# Substitutions in an antibody Fv against a DUF4252 protein

The target is a DUF4252 domain-containing protein from Flavobacteriaceae.

Target sequence: MKLLTKISVTMMLIAGMISCDSGTSLQEYYVQSQERSDFLSLDIPASILKIEEVELSPEQREAYESVHKLNILAYKTNPDNTVDFEAEKSKVYDILSGTDYQELMRINANGNSGVVKYIGSDDAVDEVIIFGSNDTLGFALVRVLGDDMKPANMMKLMEVVQKGNINGEGLGQLKNFFDKN

Starting Fv, numbered sequentially along each chain: VH: EVQLQESGPSLVKPSQTLSLTCSVTGDSVTRRLQSWIRKFPGNKLEYMGYINPTGDTKYHPSLKSRISITRDTSKNQYYLQLNSVTTEDTATYYCASGVGLVWGAGTTVTVSS VL: DIVLTQSPATLSVTPGDSVSLSCRASQSVYDDLHWYQQKSHESPRLLIKYGSRRDSGIPSRFSGSGSGTDFTLSINSVETEDFGMYFCQQLRSNPLTFGGGTKLEIK

Co-folded model of the target and the binder:
């Protein structure tokens, strides 16, 4: 009786500690943010994306064909919203610092910061996450969704995307969102 | 590890200009916005303003006519200038990285004749 | 300006007690609220970011909750080093503002 009561109280305390800080998931962050007029939210089917003027290697072709869609969330910064811009950047970095995310690469050059991460195993990636920011323009959070994505092949495809002219109907809206003339 | 340290006078006469320096170590002064915050006698905190990574500033409206925040990236420092001070500007002045992520030690400034 | 009202102004407790400190905003700040601790003769220290996110190195006995207009800082099993002032700060709207503080003192 007393031992079972002790065990029950201990289990309730442990359960409370386990559930006390789940944090906001990336999906929850995306859903909450897209309701705000400060953000641009785009869902772009991969079928309308084109990698122009480049022959893809077999690994790059496999990676390209494994992508089904992009969920894009963009935030534009200006002199009046710097506090909010830094807050939203911090929230995304805090989410992406979680143990579920494995880092593929980082970019820090010419006022641009970026990270590419994935969720899933080395053999079966569930999502690839591209987060990039620029202190003059803002940030973009891109969730790459697909089937049988492989981290090594995605790295090879990113080499082409970084250099290449990738086009698609939804990308014009993203460009216009950041573009001021 | 980011560290901030304020420097400047501890006594300023009314109608003069208060000038403070914040020295930043462990990170670039341009990595994020940099703030000035003051604490009045009686434990009231006031956010005075910031300078952001691109050099743009935002000031508390009550201070806008007399405050200037500037920086020198080559020295990794940023500055507060508060013109035409009165005894009501007596406070402990803090520099802070971000809106309060890391704080300096604070410097107490008394405005009196 | 967004006014932050902290209550109680003073909270007297014995080490080991669990406590909750309140910060109420005059309008929604969403989750854009920080909590700070300031001990006598020290600078403020960030405890909780954006309503609920514990800053690096902050003990797990500190937690934040709430959104919109009503926020709570909870301290489970207060320790002797926890006594001092606690401030909330909203980051949603310029001018950025602080609450008046809650003094946590030994009973």
């Amino acid at each position: 009786m007393k031992l079972l009561t002790k065990i029950s109280v201990t289990m309730m305390l442990i359960a409370g500690m386990i559930s006390c800080d789940s944090g906001t998931s990336l999906q929850e962050y995306y859903v909450q943010s897209q309701e705000r007029s400060d953000f641009l939210s785009l869902d772009i089917p991969a079928s309308i994306l084109k990698i122009e003027e480049v022959e893809l290697s077999p690994e790059q072709r496999e990676a390209y064909e494994s992508v089904h869609k992009l969920n894009i969330l963009a935030y534009k910064t200006n002199p009046d919203n710097t506090v909010d811009f830094e807050a939203e950047k911090s929230k995304v970095y805090d989410i992406l610092s979680g143990t579920d995310y494995q880092e593929l690469m980082r970019i820090n050059a010419n006022g641009n910061s970026g990270v590419v991460k994935y969720i899933g195993s080395d053999d079966a990636v569930d999502e690839v996450i591209i987060f990039g920011s620029n202190d003059t323009l803002g940030f973009a959070l891109v969730r790459v969704l697909g089937d049988d994505m492989k981290p090594a092949n995605m790295m090879k495809l990113m080499e082409v995307v970084q250099k290449g002219n990738i086009n698609g109907e939804g990308l014009g809206q993203l460009k216009n969102f950041f573009d001021k003339n | 590890e980011v560290q901030l340290q304020e420097s400047g006078p501890s006594l300023v006469k009314p109608s003069q200009t208060l000038s403070l320096t914040c020295s930043v170590t462990g990170d670039s002064v341009t990595r994020r916005l940099q703030s000035w915050i003051r604490k009045f006698p009686g434990n009231k905190l006031e956010y005075m303003g910031y300078i952001n990574p691109t050099g743009d500033t935002k000031y508390h409206p009550s201070l806008k006519s007399r405050i200037s925040i500037t920086r020198d990236t080559s020295k990794n420092q940023y500055y507060l200038q508060l013109n035409s001070v009165t005894t009501e500007d007596t406070a402990t002045y803090y520099c802070a990285s971000g809106v309060g992520l890391v704080w300096g030690a604070g410097t107490t400034v008394t405005v009196s004749s | 300006d967004i006014v932050l009202t902290q209550s109680p102004a003073t909270l007297s407790v014995t080490p080991g007690d669990s406590v909750s400190l309140s910060c109420r905003a005059s309008q929604s700040v969403y989750d854009d609220l920080h909590w700070y601790q300031q001990k006598s003769h020290e600078s403020p220290r960030l405890l909780i970011k954006y309503g609920s996110r514990r800053d690096s190195g902050i003990p797990s006995r500190f937690s934040g909750s709430g959104s919109g207009t009503d926020f709570t800082l909870s301290i489970n099993s207060v320790e002797t080093e926890d006594f001092g002032m606690y401030f909330c700060q909203q980051l949603r709207s310029n001018p950025l503002t602080f609450g008046g503080g809650t003094k946590l003192e030994i009973k």

All structures and outcomes described here are computed, and none has been measured in the laboratory.

## The helix around target V83 and D84

The first design combines heavy-chain G98N with light-chain D32N. G98, in CDR-H3, only grazes target E86. D32, in CDR-L1, forms a salt bridge with target K91 but lies near the acidic D84 and E88. With both substitutions, the complex is predicted to form more readily, and the pair is carried forward as the parent sequence.

N98 makes no lasting contact, while N32 hydrogen-bonds to target D84 and K91. A neutral amide plausibly relieves repulsion while keeping a link to the lysine, although neither substitution is tested alone.

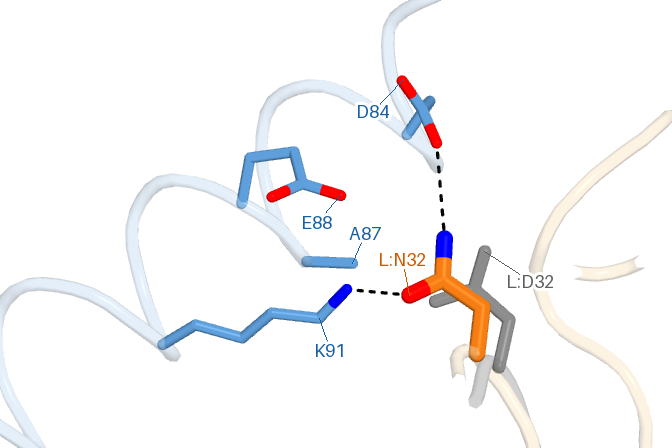
Light-chain D32N with target D84, A87, E88 and K91, showing the old side chain in gray, the new one in orange and the target's residues in blue. Throughout, dashed lines are the polar contacts of just the one model drawn; a bond that most other predictions lack is treated as absent in the text.

The next design pairs light-chain N32E with light-chain L91R. N32 bonds to target D84 and K91, and L91, in CDR-L3, brushes target V83, D84 and A87. Predicted affinity stands far below that of the parent sequence.

No reliable binding arrangement emerges. Glutamate returns a negative charge to an acidic neighborhood, and arginine may crowd a partly nonpolar spot, so either could be responsible.

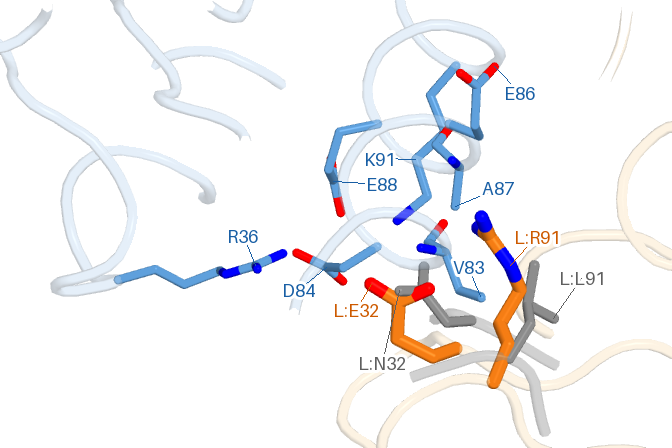
Light-chain N32E and L91R, laid onto the earlier design's pose, with target R36, V83, D84, E86, A87, E88 and K91.

Light-chain L96V shortens a CDR-L3 side chain that rests against target V83. Here predicted binding goes up, and the substitution joins the parent sequence.

V96 still touches V83. Heavy-chain V99 now also packs against that residue, heavy-chain Y50 meets target T82, and light-chain N32 adds a hydrogen bond to target E88. The smaller hydrophobic side chain may let its neighbors settle more closely around the helix.

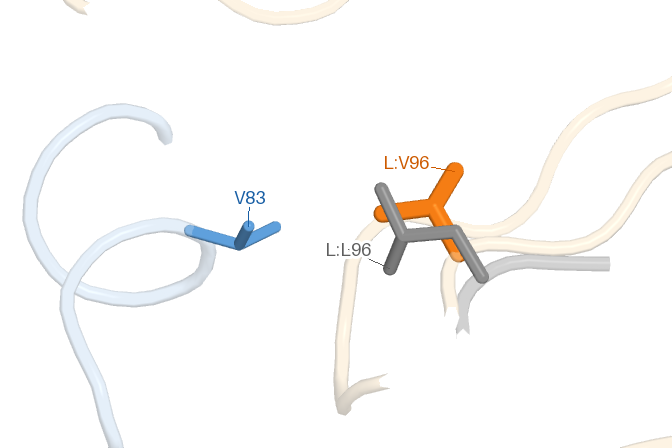
Light-chain L96V with target V83.

## Polar side chains in CDR-H2 and CDR-L1

Heavy-chain N52D changes a CDR-H2 residue that both packs against and hydrogen-bonds to target T82. With the parent sequence as the baseline, it sharply lowers predicted affinity.

The modelled complex has no dependable pose. Aspartate matches asparagine in size but adds a charge and cannot donate a side-chain hydrogen bond. That may matter in this particular background, though the contacts do not establish a cause.

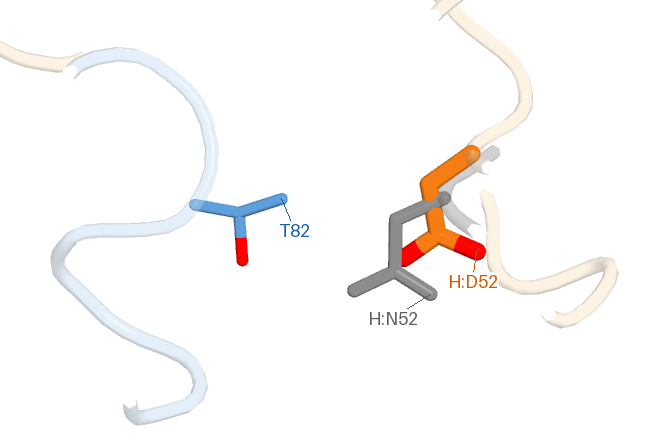
Heavy-chain N52D with target T82.

Light-chain N32S replaces the amide that now bonds to target D84, E88 and K91. If the binder takes this substitution, its complex is expected to form far less readily.

The placement of the Fv is again uncertain. Serine is neutral and polar like asparagine, but it may be too short to fill the space beside these target residues.

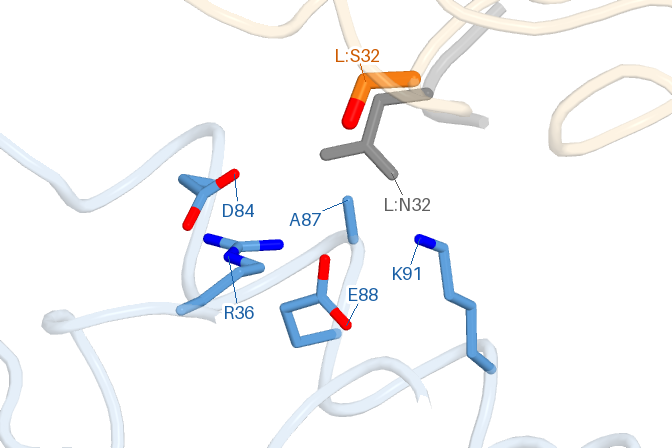
Light-chain N32S, laid onto the earlier design's pose, with target R36, D84, A87, E88 and K91.

## The rim of the interface

Heavy-chain R31Y and light-chain R53Y are made together. R31, in CDR-H1, lightly touches target N108 and S113. R53, in CDR-L2, bonds to the backbone of target K91 and lies against I95. Computed affinity falls below that of the parent sequence.

Y31 finds no stable partner. Y53 leaves the helix, packing on target G23 and T24 and hydrogen-bonding to T24. These contacts may be a poor exchange for the arginine's hold on the helix, but the loss cannot be assigned to one substitution.

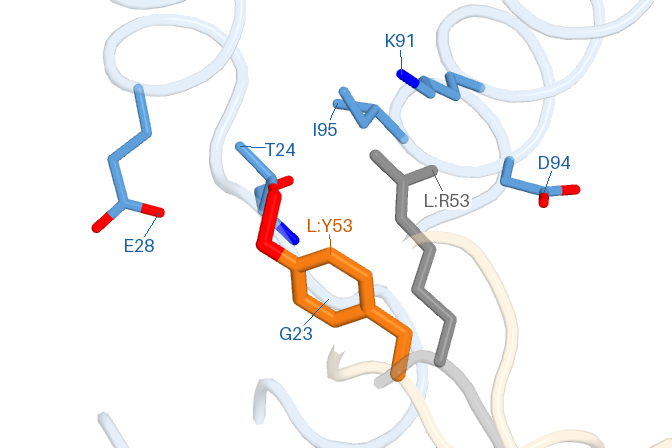
Light-chain R53Y with target G23, T24, E28, K91, D94 and I95.

Light-chain Y30G removes a CDR-L1 ring that leans on target R36. Predicted binding stays about where it was, and the parent sequence keeps its tyrosine.

Glycine makes no persistent contact. Light-chain R92 trades its salt bridge with target D38 for one with E88, and light-chain N32 loses its bond to E88. The ring apparently contributes little, or the rearrangement offsets its loss.

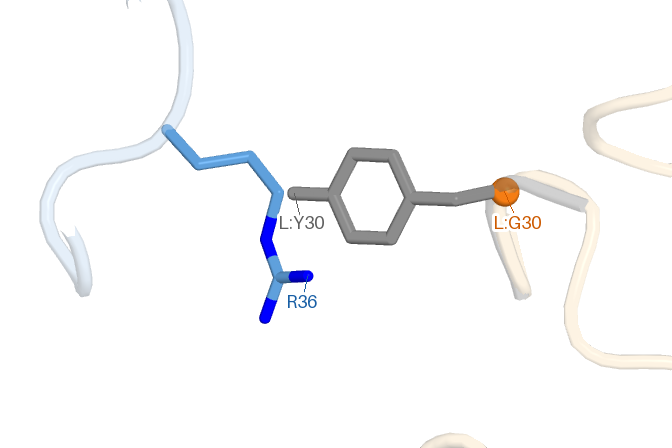
Light-chain Y30G with target R36.

Heavy-chain K58A truncates a CDR-H2 lysine that forms a salt bridge with target D80. Relative to the parent sequence, expected affinity remains near baseline, and the substitution is not kept.

The bridge disappears, as does the packing of heavy-chain D56 on target P79. Salt bridges at an edge often add little because water solvates the separated charges well, which may be the case here.

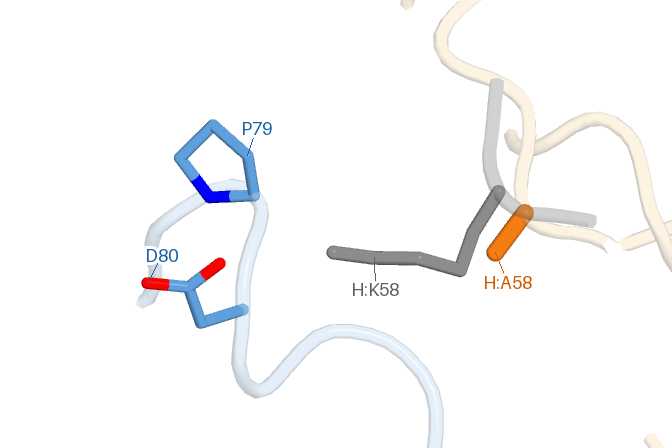
Heavy-chain K58A with target P79 and D80.

## The CDR3 loops

Heavy-chain V99K alters the CDR-H3 residue that packs against target V83. With lysine in this place, the complex is predicted to form much less readily.

No well-defined pose is found. Although acidic target E86 is nearby, a long, charged side chain probably disrupts the nonpolar cluster around V83.

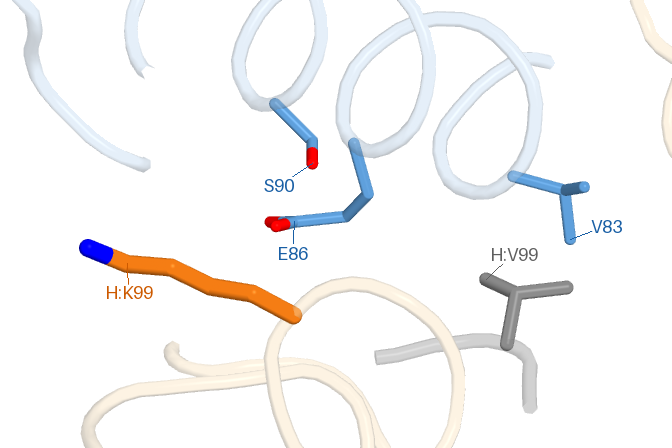
Heavy-chain V99K, laid onto the earlier design's pose, with target V83, E86 and S90.

Light-chain R92Y replaces an arginine that bridges to target D38 and D84 and packs on D84, while sitting near the like charge of target R36. Modelled affinity lies well below that of the parent sequence, by a large margin.

The variant cannot be placed on the target with confidence. Tyrosine cannot form salt bridges, and pairing with the acids seems to be worth more than relief from R36. The ring may also fit poorly.

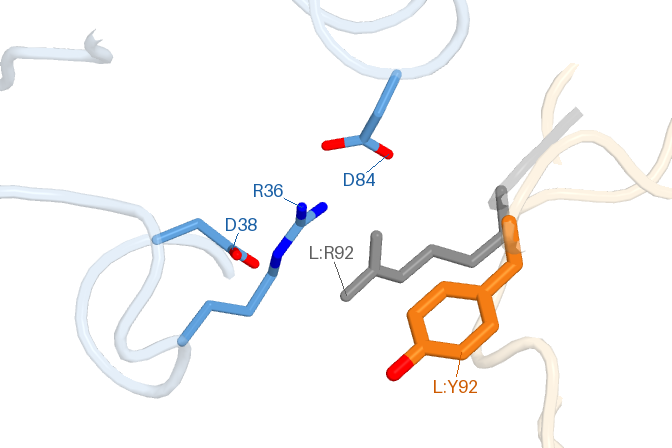
Light-chain R92Y, laid onto the earlier design's pose, with target R36, D38 and D84.

Light-chain P95D changes a CDR-L3 proline that has no regular contact with the target. Computed binding goes up, and this design becomes the parent sequence.

D95 makes no steady contact either, but its neighbor, light-chain N94, gains hydrogen bonds to the backbone of target P79, D80 and T82. Heavy-chain K58 and D56 lose their contacts with target D80 and P79, respectively. The benefit is probably indirect: proline restricts the backbone, and replacing it may let the loop present N94 more favorably.

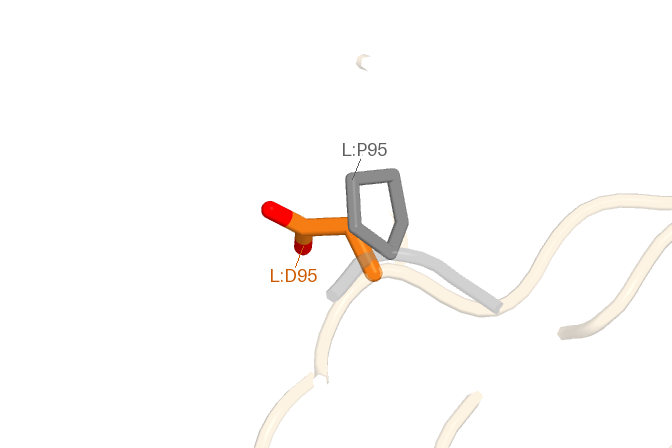
Light-chain P95D, with no target residue close enough to be drawn.

## CDR-H2 beside target T82 and D135

Heavy-chain N52D is now combined with heavy-chain T54I. In the current parent sequence, N52 packs on target T82 without a hydrogen bond, and T54 touches target D135. The pair keeps predicted affinity near baseline and is not carried forward.

D52 still packs on T82, and I54 contacts target D135 and T136. The earlier penalty for N52D therefore depends on context. Isoleucine may compensate, or position 52 may matter less now that its hydrogen bond is gone and light-chain N94 holds T82.

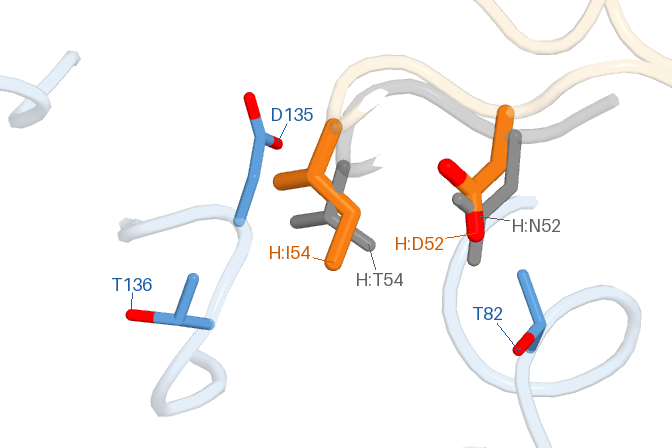
Heavy-chain T54I and N52D with target T82, D135 and T136.

Heavy-chain T54I is then made alone, replacing the threonine beside target D135. The complex is expected to form about as readily as before, so the parent sequence is unchanged.

I54 packs on D135 much as threonine does, suggesting that extra nonpolar bulk has little to gain on this polar loop. It also follows that N52D costs little in the presence of I54 and light-chain D95, though which of them permits it is unresolved.

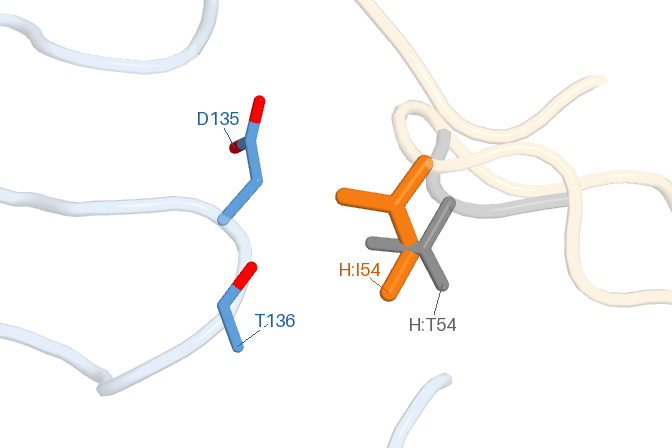
Heavy-chain T54I with target D135 and T136.

## Light-chain amides along the helix

Light-chain N94Y replaces the asparagine that bonds to the backbone of target P79, D80, T82 and V83 and packs on V83. Predicted affinity drops below that of the parent sequence.

Y94 only skims D80 and V83, and the hydrogen bonds are lost. A compact amide can both donate to and accept from backbone groups at the start of a helix, an arrangement that a bulky ring is unlikely to reproduce.

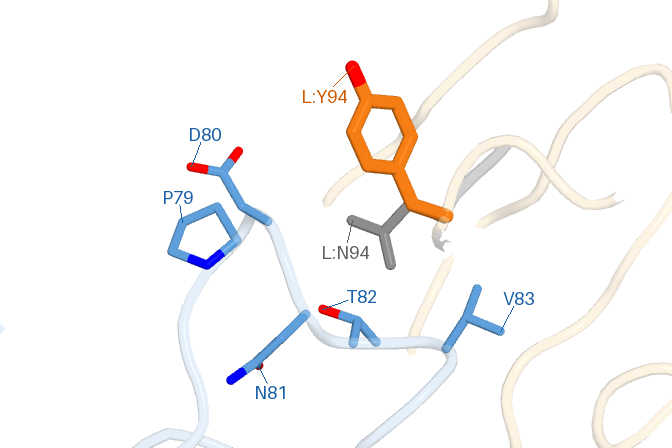
Light-chain N94Y with target P79, D80, N81, T82 and V83.

Light-chain N32L puts a hydrocarbon in place of the amide bonded to target D84 and K91. Modelled binding stays roughly level, and the parent sequence retains N32.

L32 packs on D84, while light-chain Y50 gains hydrogen bonds to the backbone of target A87 and K91. Hydrogen bonding from position 32 thus appears dispensable. Taken with the serine, aspartate and glutamate designs, this suggests that sufficient size and a lack of negative charge matter more.

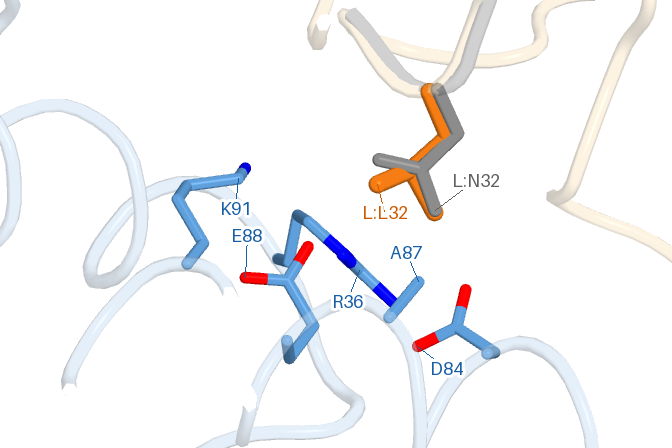
Light-chain N32L with target R36, D84, A87, E88 and K91.

## The resulting Fv

The best design carries heavy-chain G98N and light-chain D32N, P95D and L96V. It is predicted to bind far better than the starting Fv, with a confidently modelled interface in which heavy-chain N98 hydrogen-bonds to target S90.

Final sequence: VH: EVQLQESGPSLVKPSQTLSLTCSVTGDSVTRRLQSWIRKFPGNKLEYMGYINPTGDTKYHPSLKSRISITRDTSKNQYYLQLNSVTTEDTATYYCASNVGLVWGAGTTVTVSS VL: DIVLTQSPATLSVTPGDSVSLSCRASQSVYDNLHWYQQKSHESPRLLIKYGSRRDSGIPSRFSGSGSGTDFTLSINSVETEDFGMYFCQQLRSNDVTFGGGTKLEIK

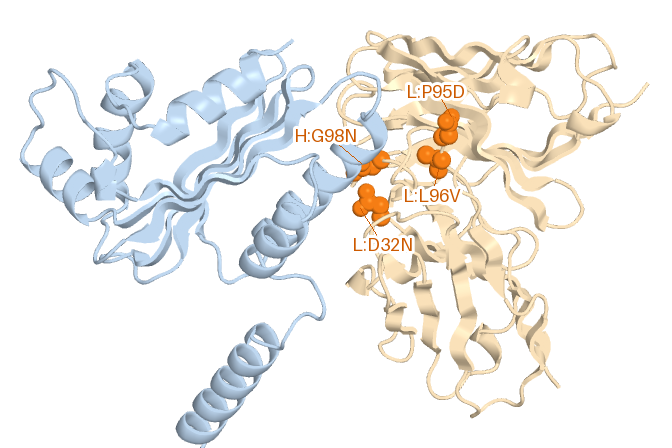
The whole final complex, with the target in pale blue, the binder in pale orange and the side chains that differ from the start as orange spheres.

## What the target wants from a binder

The predictions favor a binder that follows the target helix from T82 to I95. Target V83 takes compact hydrophobic partners, with valine at heavy-chain 99 and light-chain 96, supported by heavy-chain L33 and Y50. The acidic patch at target D84 favors arginine at light-chain 92 and a neutral, medium-sized residue, asparagine or leucine, at light-chain 32. The target backbone from P79 to V83 suits asparagine at light-chain 94, helped by aspartate in place of proline at 95. Farther along, light-chain K49, Y50 and R53 meet the helix around target K91 and D94, although none is tested alone.

The predictions disfavor lysine at heavy-chain 99, tyrosine at light-chain 92 or 94, and serine at light-chain 32. Acids at light-chain 32 are also suspect, on evidence from paired substitutions, and aspartate at heavy-chain 52 is tolerated only in some contexts. Light-chain 30 and heavy-chain 54 and 58 accept the substitutions tried with little change in predicted affinity.